Side chains at the interface between a nanobody and Ta1429

A tyrosine sits at the end of a strand near the start of the target chain, offering a partner both an aromatic ring and a hydroxyl group. The target is the UPF0159 protein Ta1429 from Thermoplasma acidophilum, and the site combines this strand with a helical surface from the far end of the sequence.

Target sequence: EKVRLIKYSNEREEMQKVLALLMYPFAEDASGIISRIKAMELSEASAILERIRDLRKNRRMKVGRPFEAVNYVFEVTTNYGAFRDLQRHRFLSIVRKPLTVSYGFDVPPIIAKMPDLSEEYAEAMKDAERVYRIIKERYGAWIAQYAVPFAYRYPVVFTTNLAEATYFIELRSTPQAHFDLRDIAIRMYNEIKSVHPSLAGIIKFV

Starting nanobody (VHH): QVQLVESGGALVQPGGSLRLSCAASGFTFSSYTMRWYRQAPGKEREWVAGIMGQKGSVNYEDSVEGRFTISRDDARNTVYLQMNSLKPEDTAVYYCTKDYYKGNELYNSQYWGQGTQVTVSS

Predicted complex (target, then binder):
């Protein structure tokens, strides 16, 4: 799968944590605010988040720091070219496997429309794969990864938070974004929405 | 021990309706988030709908919102997907899945059954 949400936390607990952080600057007593939030009905908590969503009039209006408290672990399998663009965003940590030919390669859409060029592209990828296998057998996988073209896919695991994910998704889901990153952004949005339907509401400009 | 068995897929005409079922066993069903995914021929699996455990909320992928309804029956350990106003684009194998706890953290499961085929064509 191109984008997989590996790890998240219970939404009710995450909502309570975010609300506590949002309300703390206006509270005289931290224990009082925690008690009030813990007693709050889920519908009331969701309504507060919806009001915060409504106050964001455009994608340049960032969500607040309290949303940094909601964390996710993702695995993304994409070509290395798209991965380098992904790295420009400030994710918390990134772990990747050695580059390999095992996950296949992507054909850019403009090349895919041209049969002769598509065949030439595929032959170049097959040539690189052959070289990779020779080097891997003789010198091992770590050295062989230097023969892997950027079009080949790799799984990458990273952590992020809801504030950073919102920024990434809203930036890269626009029609102007590169197609690979746009697809990743939309898939990340859907994964977050699938487990955190109330909190995902803050991701407004998809 | 964990088993998720999808059923209810069929051939229907555009505009028709189907109700999919997913029978679950081998875990404490009421505690877990259950989700439906689908996979069209030649495409990657995509999320469709989710329903949180412990009477939590539901959510839908944008293209099915308003047409599909996810529900659960904790007494029968079953999750349902009511699909209305079906379109040819909804043609896919539909899978249900669950996540799991490790300590206090939730992990998305990679368990996939055989699924149930939904075909929408005239």
């Amino acid at each position: 799968e191109k984008v997989r949400l590996i790890k998240y936390s219970n939404e009710r607990e995450e909502m309570q944590k975010v609300l506590a952080l949002l309300m703390y600057p206006f509270a005289e007593d931290a224990s009082g605010i925690i008690s009030r939030i813990k007693a709050m009905e889920l519908s009331e908590a969701s309504a507060i988040l919806e009001r915060i969503r409504d106050l964001r009039k455009n994608r340049r209006m960032k969500v607040g720091r309290p949303f940094e408290a909601v964390n996710y672990v993702f695995e993304v399998t994409t070509n290395y070219g798209a991965f380098r663009d992904l790295q420009r965003h400030r994710f918390l940590s990134i772990v990747r496997k050695p580059l390999t030919v095992s996950y296949g390669f992507d054909v850019p859409p403009i090349i895919a429309k041209m049969p002769d060029l598509s065949e030439e592209y595929a032959e170049a990828m097959k040539d690189a794969e052959r070289v990779y296998r020779i080097i891997k057998e003789r010198y091992g996988a770590w050295i062989a990864q230097y023969a892997v073209p950027f079009a080949y896919r790799y799984p990458v695991v990273f952590t992020t938070n809801l504030a950073e994910a919102t920024y990434f998704i809203e930036l890269r889901s626009t029609p102007q974004a590169h197609f690979d990153l746009r697809d990743i952004a939309i898939r990340m949005y859907n994964e977050i929405k699938s487990v955190h339907p109330s909190l995902a509401g803050i991701i407004k400009f998809v | 021990q964990v088993q998720l068995v999808e059923s209810g897929g069929a051939l229907v005409q555009p505009g028709g309706s189907l109700r999919l079922s997913c029978a679950a066993s081998g875990f404490t069903f009421s505690s877990y988030t259950m989700r439906w995914y689908r996979q069209a021929p030649g495409k990657e699996r995509e999320w469709v709908a989710g329903i949180m455990g412990q009477k939590g909320s539901v959510n839908y992928e944008d293209s099915v919102e308003g047409r599909f309804t996810i529900s659960r029956d904790d007494a029968r350990n079953t999750v349902y997907l009511q699909m209305n106003s079906l379109k040819p684009e909804d043609t896919a194998v539909y899978y249900c899945t669950k996540d799991y706890y490790k300590g206090n953290e939730l992990y998305n499961s990679q368990y996939w059954g055989q699924g149930t085929q939904v075909t929408v064509s005239s």

All structures and binding outcomes here are computed, and none has been measured. Residues are numbered sequentially along each chain, not by an antibody scheme.

In the starting model, the nanobody's third binding loop, CDR3, runs along target residues L5 to N10, which include that tyrosine, Y8. CDR1, CDR2 and the framework meet the target's helical surface between R187 and P197. Each design is made from the best one so far, called the working design, and compared with it.

The first substitution, D99F in CDR3, is predicted to be detrimental to binding. The aspartate forms a hydrogen bond with target Y8, whereas the phenylalanine variant cannot be placed on the target with confidence. A bulky ring with no polar atoms is probably a poor replacement for a carboxylate here. D99 stays.

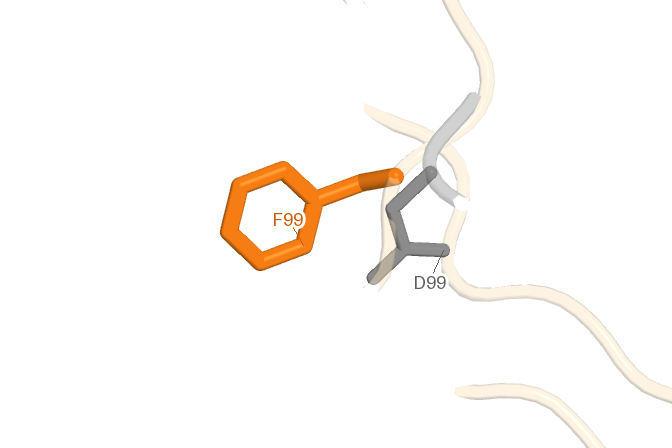
The binder's D99F substitution, with the old side chain gray and the new one orange; target residues, blue in close-ups, are too distant to appear here. Throughout, dashed lines are the polar contacts of just the one model drawn; the text follows the consensus of the predictions, so the two can differ.

With Y107Q, also in CDR3, the nanobody is expected to bind more loosely. The tyrosine lies against target I6 and K7, and with glutamine no reliable binding arrangement emerges. A broad ring plausibly covers the nonpolar parts of those residues better than a flexible amide can, and Y107 is retained.

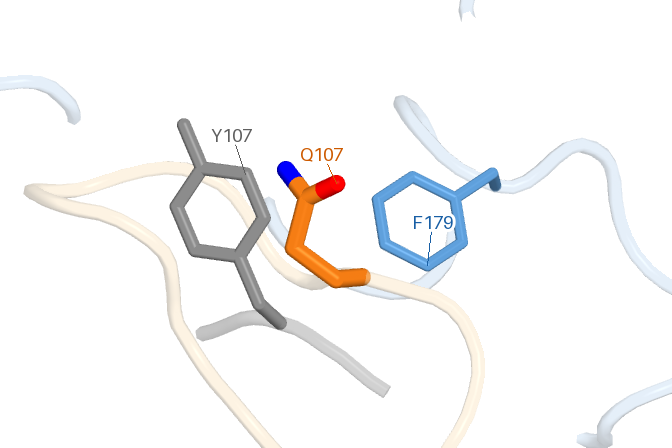
The binder's Y107Q substitution, shown with target F179.

The V58T substitution in CDR2 greatly boosts predicted affinity. Neither valine nor the similarly shaped threonine makes a steady contact with the target. Elsewhere, binder R45 gains a salt bridge to target E1, binder E44 trades its salt bridge with target R187 for packing, and binder E105 loses its salt bridge to target K7 while gaining a hydrogen bond to target S9. The effect may be indirect, since these exchanges do not readily explain its size. This becomes the working design.

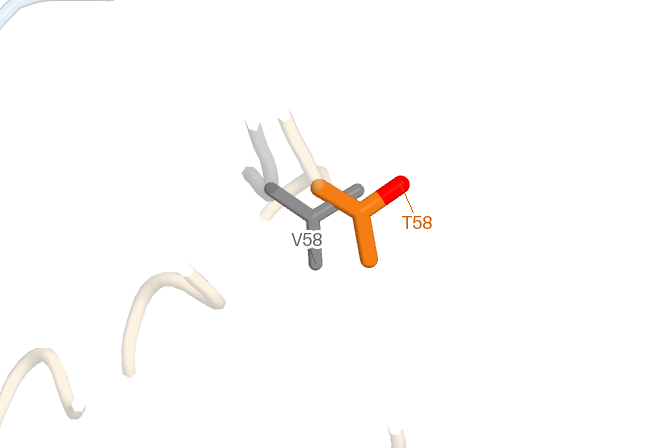
The binder's V58T substitution, with no target residue near enough to draw.

At the same position, T58K is predicted to be strongly detrimental relative to the working design. Threonine has no stable target contact to lose, yet lysine leaves the modelled complex uncertain. Contacts do not account for this, although a long, charged side chain might disturb the shape of CDR2. T58 is kept.

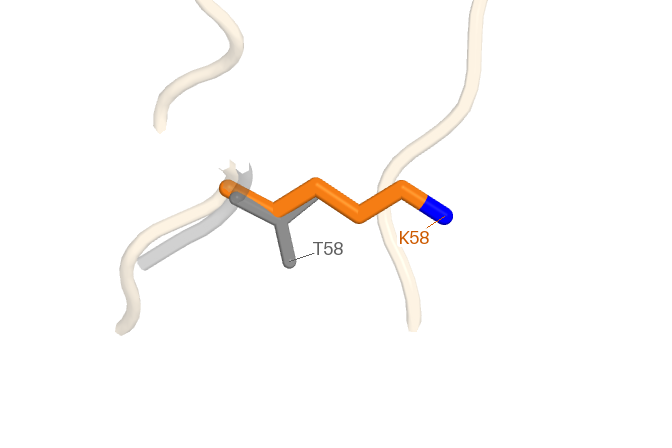
The binder's T58K substitution, with no target residue within drawing range.

With R35Q in CDR1, modelled binding is far looser. Arginine rests against target S194, while the glutamine variant has no dependable placement. The shorter, neutral side chain may lack the reach or the charge that suits this helix, which also carries the target's acidic E191. R35 remains.

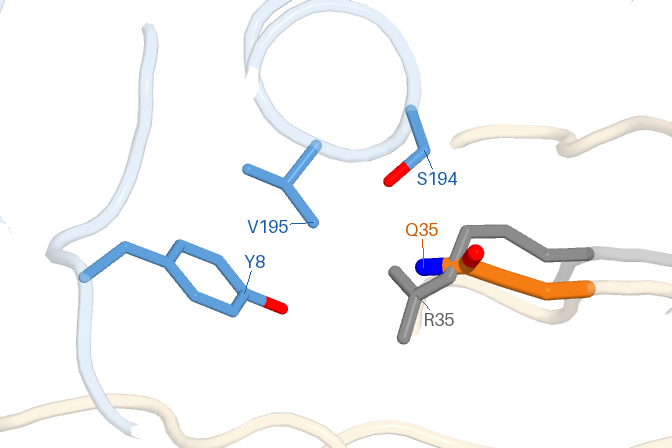
The binder's R35Q substitution, with target Y8, S194 and V195.

The N108Y substitution in CDR3 severely compromises predicted affinity. Asparagine hydrogen bonds to the backbone of target L5, and its own backbone pairs with that of target I6. With tyrosine, the model no longer settles on a convincing complex. Where two backbones approach so closely, there is probably little room for a large ring, and the substitution is dropped.

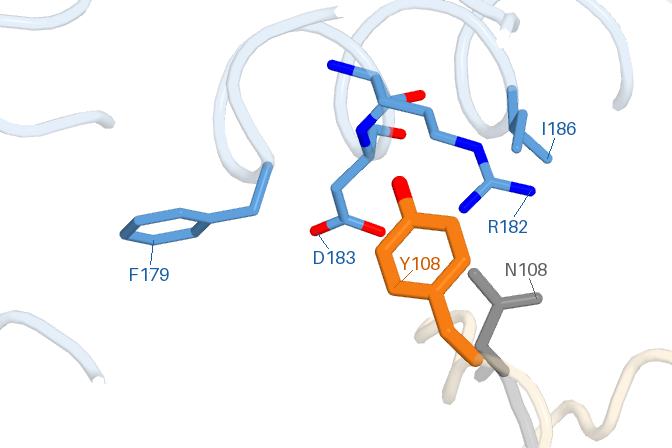
The binder's N108Y substitution, with target F179, R182, D183 and I186.

At the same position, N108T is predicted to be beneficial for binding. Threonine preserves the hydrogen bonds to target L5 and I6 and adds packing against L5, while binder R35 gains a hydrogen bond to target S194. Threonine carries a hydroxyl and a methyl close to its backbone, which seems to suit a confined position with both polar and nonpolar neighbors. T108 joins the working design.

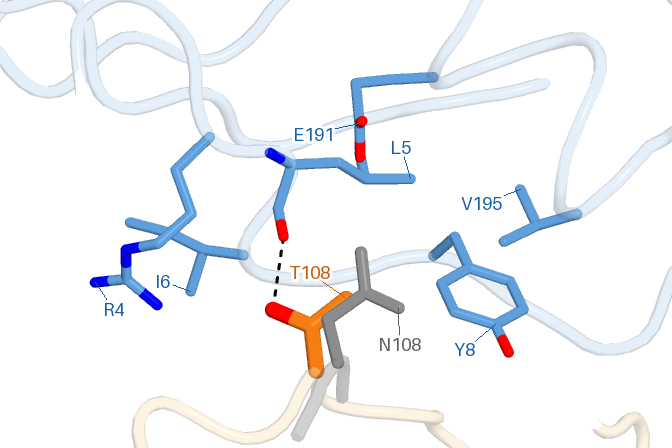
The binder's N108T substitution, with target R4, L5, I6, Y8, E191 and V195.

The next design combines N59G in CDR2 with E105V and Y107W in CDR3, and is expected to bind on par with the working design. Glycine gives up a hydrogen bond to the backbone of target K193 and only grazes target P197. Valine still meets target K7 but loses the hydrogen bond to S9, and tryptophan covers target I6 and K7 as tyrosine does.

Elsewhere, binder Q54 and S57 gain hydrogen bonds to target R12 and E11, respectively, and binder E44 recovers its salt bridge to target R187, while binder Y37 loses a hydrogen bond to target E191. Gains and losses may cancel, but the individual effects cannot be separated. None of the three substitutions is carried forward.

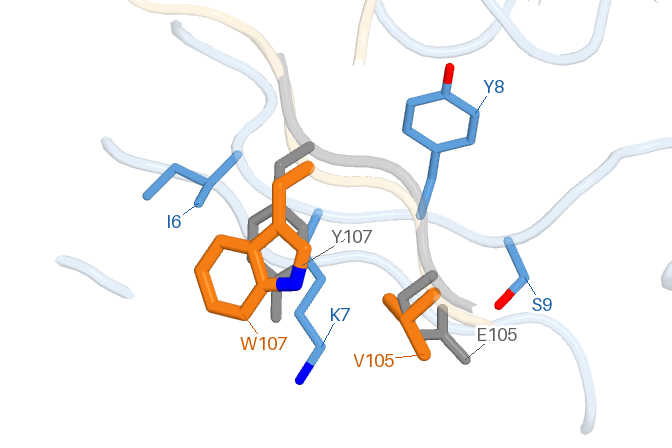
The binder's E105V and Y107W substitutions, with target I6, K7, Y8 and S9.

Together, S57L in CDR2 and E105N in CDR3 compromise computed affinity. Leucine makes fuller contact with target P197 than serine does, and asparagine maintains glutamate's contacts with target K7 and S9. Binder Y37 gains packing with target E191, but the salt bridge from binder R45 to target E1 disappears, as do the contacts of binder L106 and Q110 with target N10 and R4. These scattered losses may outweigh the gains, though neither substitution can be blamed alone. Both are set aside.

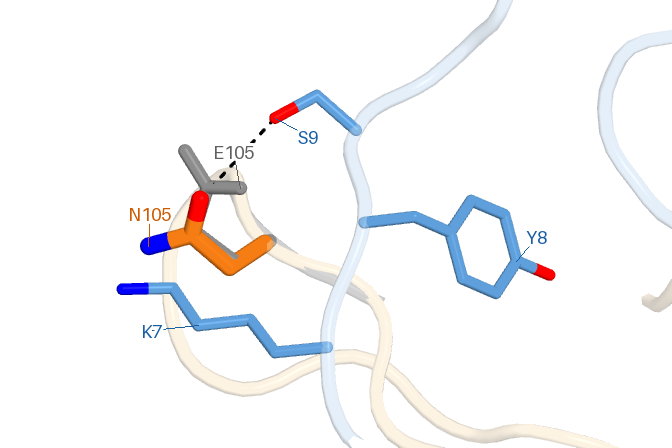
The binder's E105N substitution, with target K7, Y8 and S9.

The combination of M52T and N59S in CDR2 with L106I in CDR3 is predicted to benefit binding. Threonine touches target P197, as methionine does. Serine keeps the hydrogen bond to the backbone of target K193 and the contact with P197, and now also nestles against K193. Isoleucine preserves the backbone pairing with target Y8 and extends the packing at Y8 and N10 to include S9.

Binder Y37 and T108 also gain packing against target E191 and Y8, respectively, and the backbone of binder R45 gains a hydrogen bond to target R187. Smaller CDR2 side chains may let the surfaces settle closer, but the credit belongs to the group. All three enter the working design.

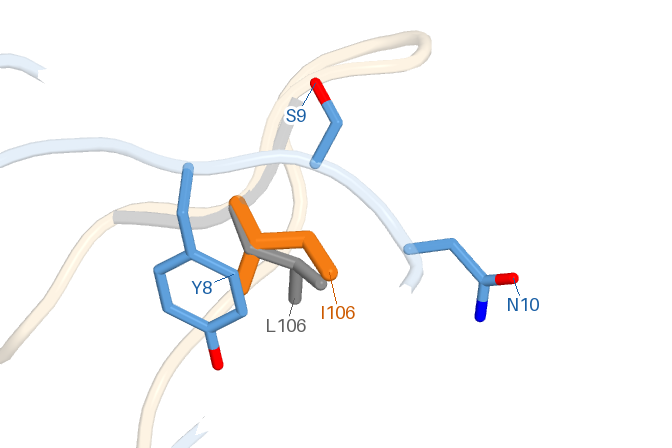
The binder's L106I substitution, with target Y8, S9 and N10.

With Q110W in CDR3, modelled binding is about as tight as before. Glutamine contacts only target R4, whereas tryptophan spreads across target E1, R4, L5 and E191 and hydrogen bonds to the L5 backbone. Meanwhile, binder Y37 loses its packing with target E191, and binder E44 and R45 lose contacts with target R187. The large ring appears to gain contact at the framework's expense, and Q110 stays.

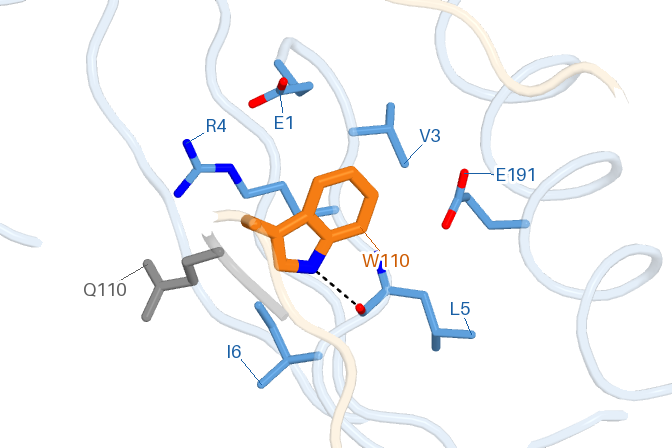
The binder's Q110W substitution, with target E1, V3, R4, L5, I6 and E191.

Combining T58I, the reversion I106L and Q110W leaves predicted affinity about the same. Isoleucine at 58, like threonine in the working design, only brushes target P197. Leucine gives up the contact with target S9, and tryptophan again spreads from target R4 to its neighbors. Binder R35 and Y37 lose packing against the target helix. In this company, at least, position 58 can do without a hydroxyl. The working design is unchanged.

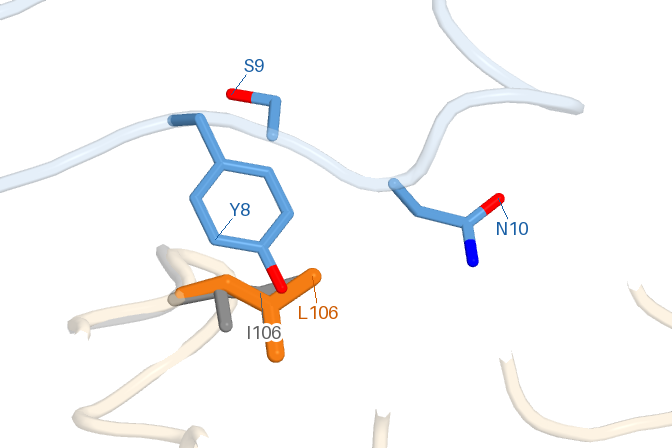
The binder's I106L substitution, with target Y8, S9 and N10.

In CDR2, S59K is expected to be strongly detrimental to binding. Lysine still lies against target K193 and P197 but lacks serine's hydrogen bond to the K193 backbone, and binder Y37 and R45 lose contacts with the helix. Glycine also lacks that bond, in a combination that holds level, so lysine's bulk or its positive charge beside target K193 probably contributes. S59 is retained.

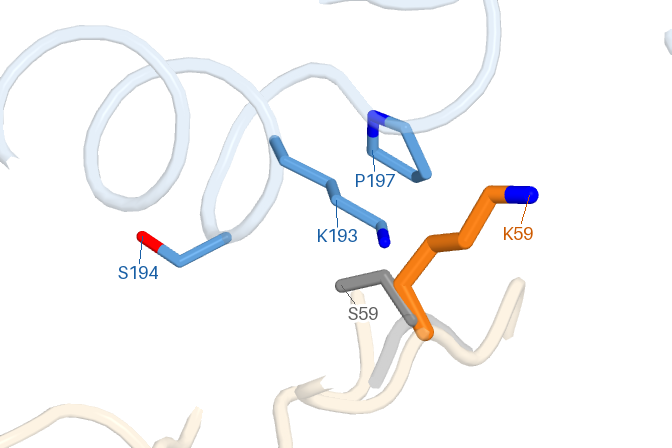
The binder's S59K substitution, with target K193, S194 and P197.

With T108M in CDR3, the nanobody is predicted to bind more loosely. Methionine keeps the backbone pairing with target I6 and the packing against L5, but loses the hydrogen bond to L5 and the contact with target Y8. Binder Y37 and R45 again lose helix contacts. Taken with asparagine and tyrosine, this suggests that the position suits a compact side chain able to hydrogen bond. T108 stays.

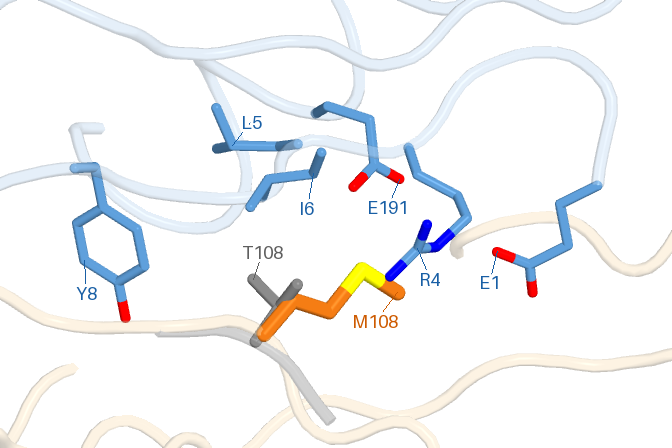
The binder's T108M substitution, with target E1, R4, L5, I6, Y8 and E191.

The best design overall carries M52T, V58T, N59S, L106I and N108T. It is predicted to bind far better than the starting nanobody, and its interface is modelled with confidence.

Final sequence: QVQLVESGGALVQPGGSLRLSCAASGFTFSSYTMRWYRQAPGKEREWVAGITGQKGSTSYEDSVEGRFTISRDDARNTVYLQMNSLKPEDTAVYYCTKDYYKGNEIYTSQYWGQGTQVTVSS

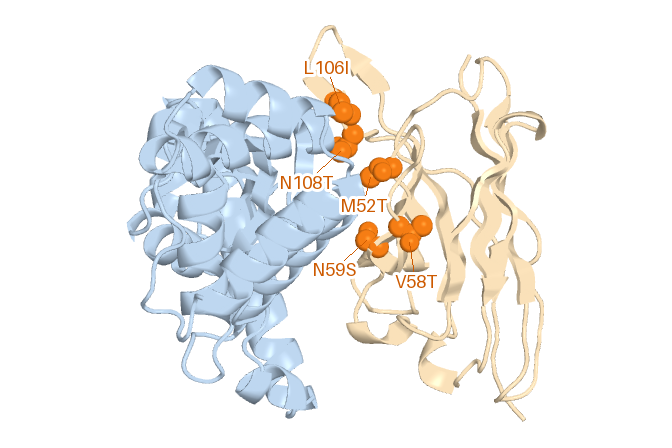
The whole final complex, with the target pale blue, the binder pale orange and the side chains that differ from the start as orange spheres.

Along the target strand, the predictions favor a CDR3 that pairs its backbone with target I6 and Y8 through binder positions 108 and 106. They favor threonine at 108, a branched nonpolar residue at 106, an aromatic ring at 107 beside target K7, and aspartate at 99 to hydrogen bond with target Y8.

Against the helical surface, they favor arginine at binder position 35, near target E191 and S194, and small polar residues at 52 and 59, a pair supported only in combination with I106. Threonine is favored at 58 despite scant direct contact. Framework residues Y37, R45, W47, Y60 and D62 complete this face in the model, although none is varied. The changes to avoid are lysine at 58 or 59, bulky side chains at 99 or 108, and glutamine at 35 or 107. Added contact at one position brings no predicted advantage in these designs when it comes with lost framework contacts on the helix.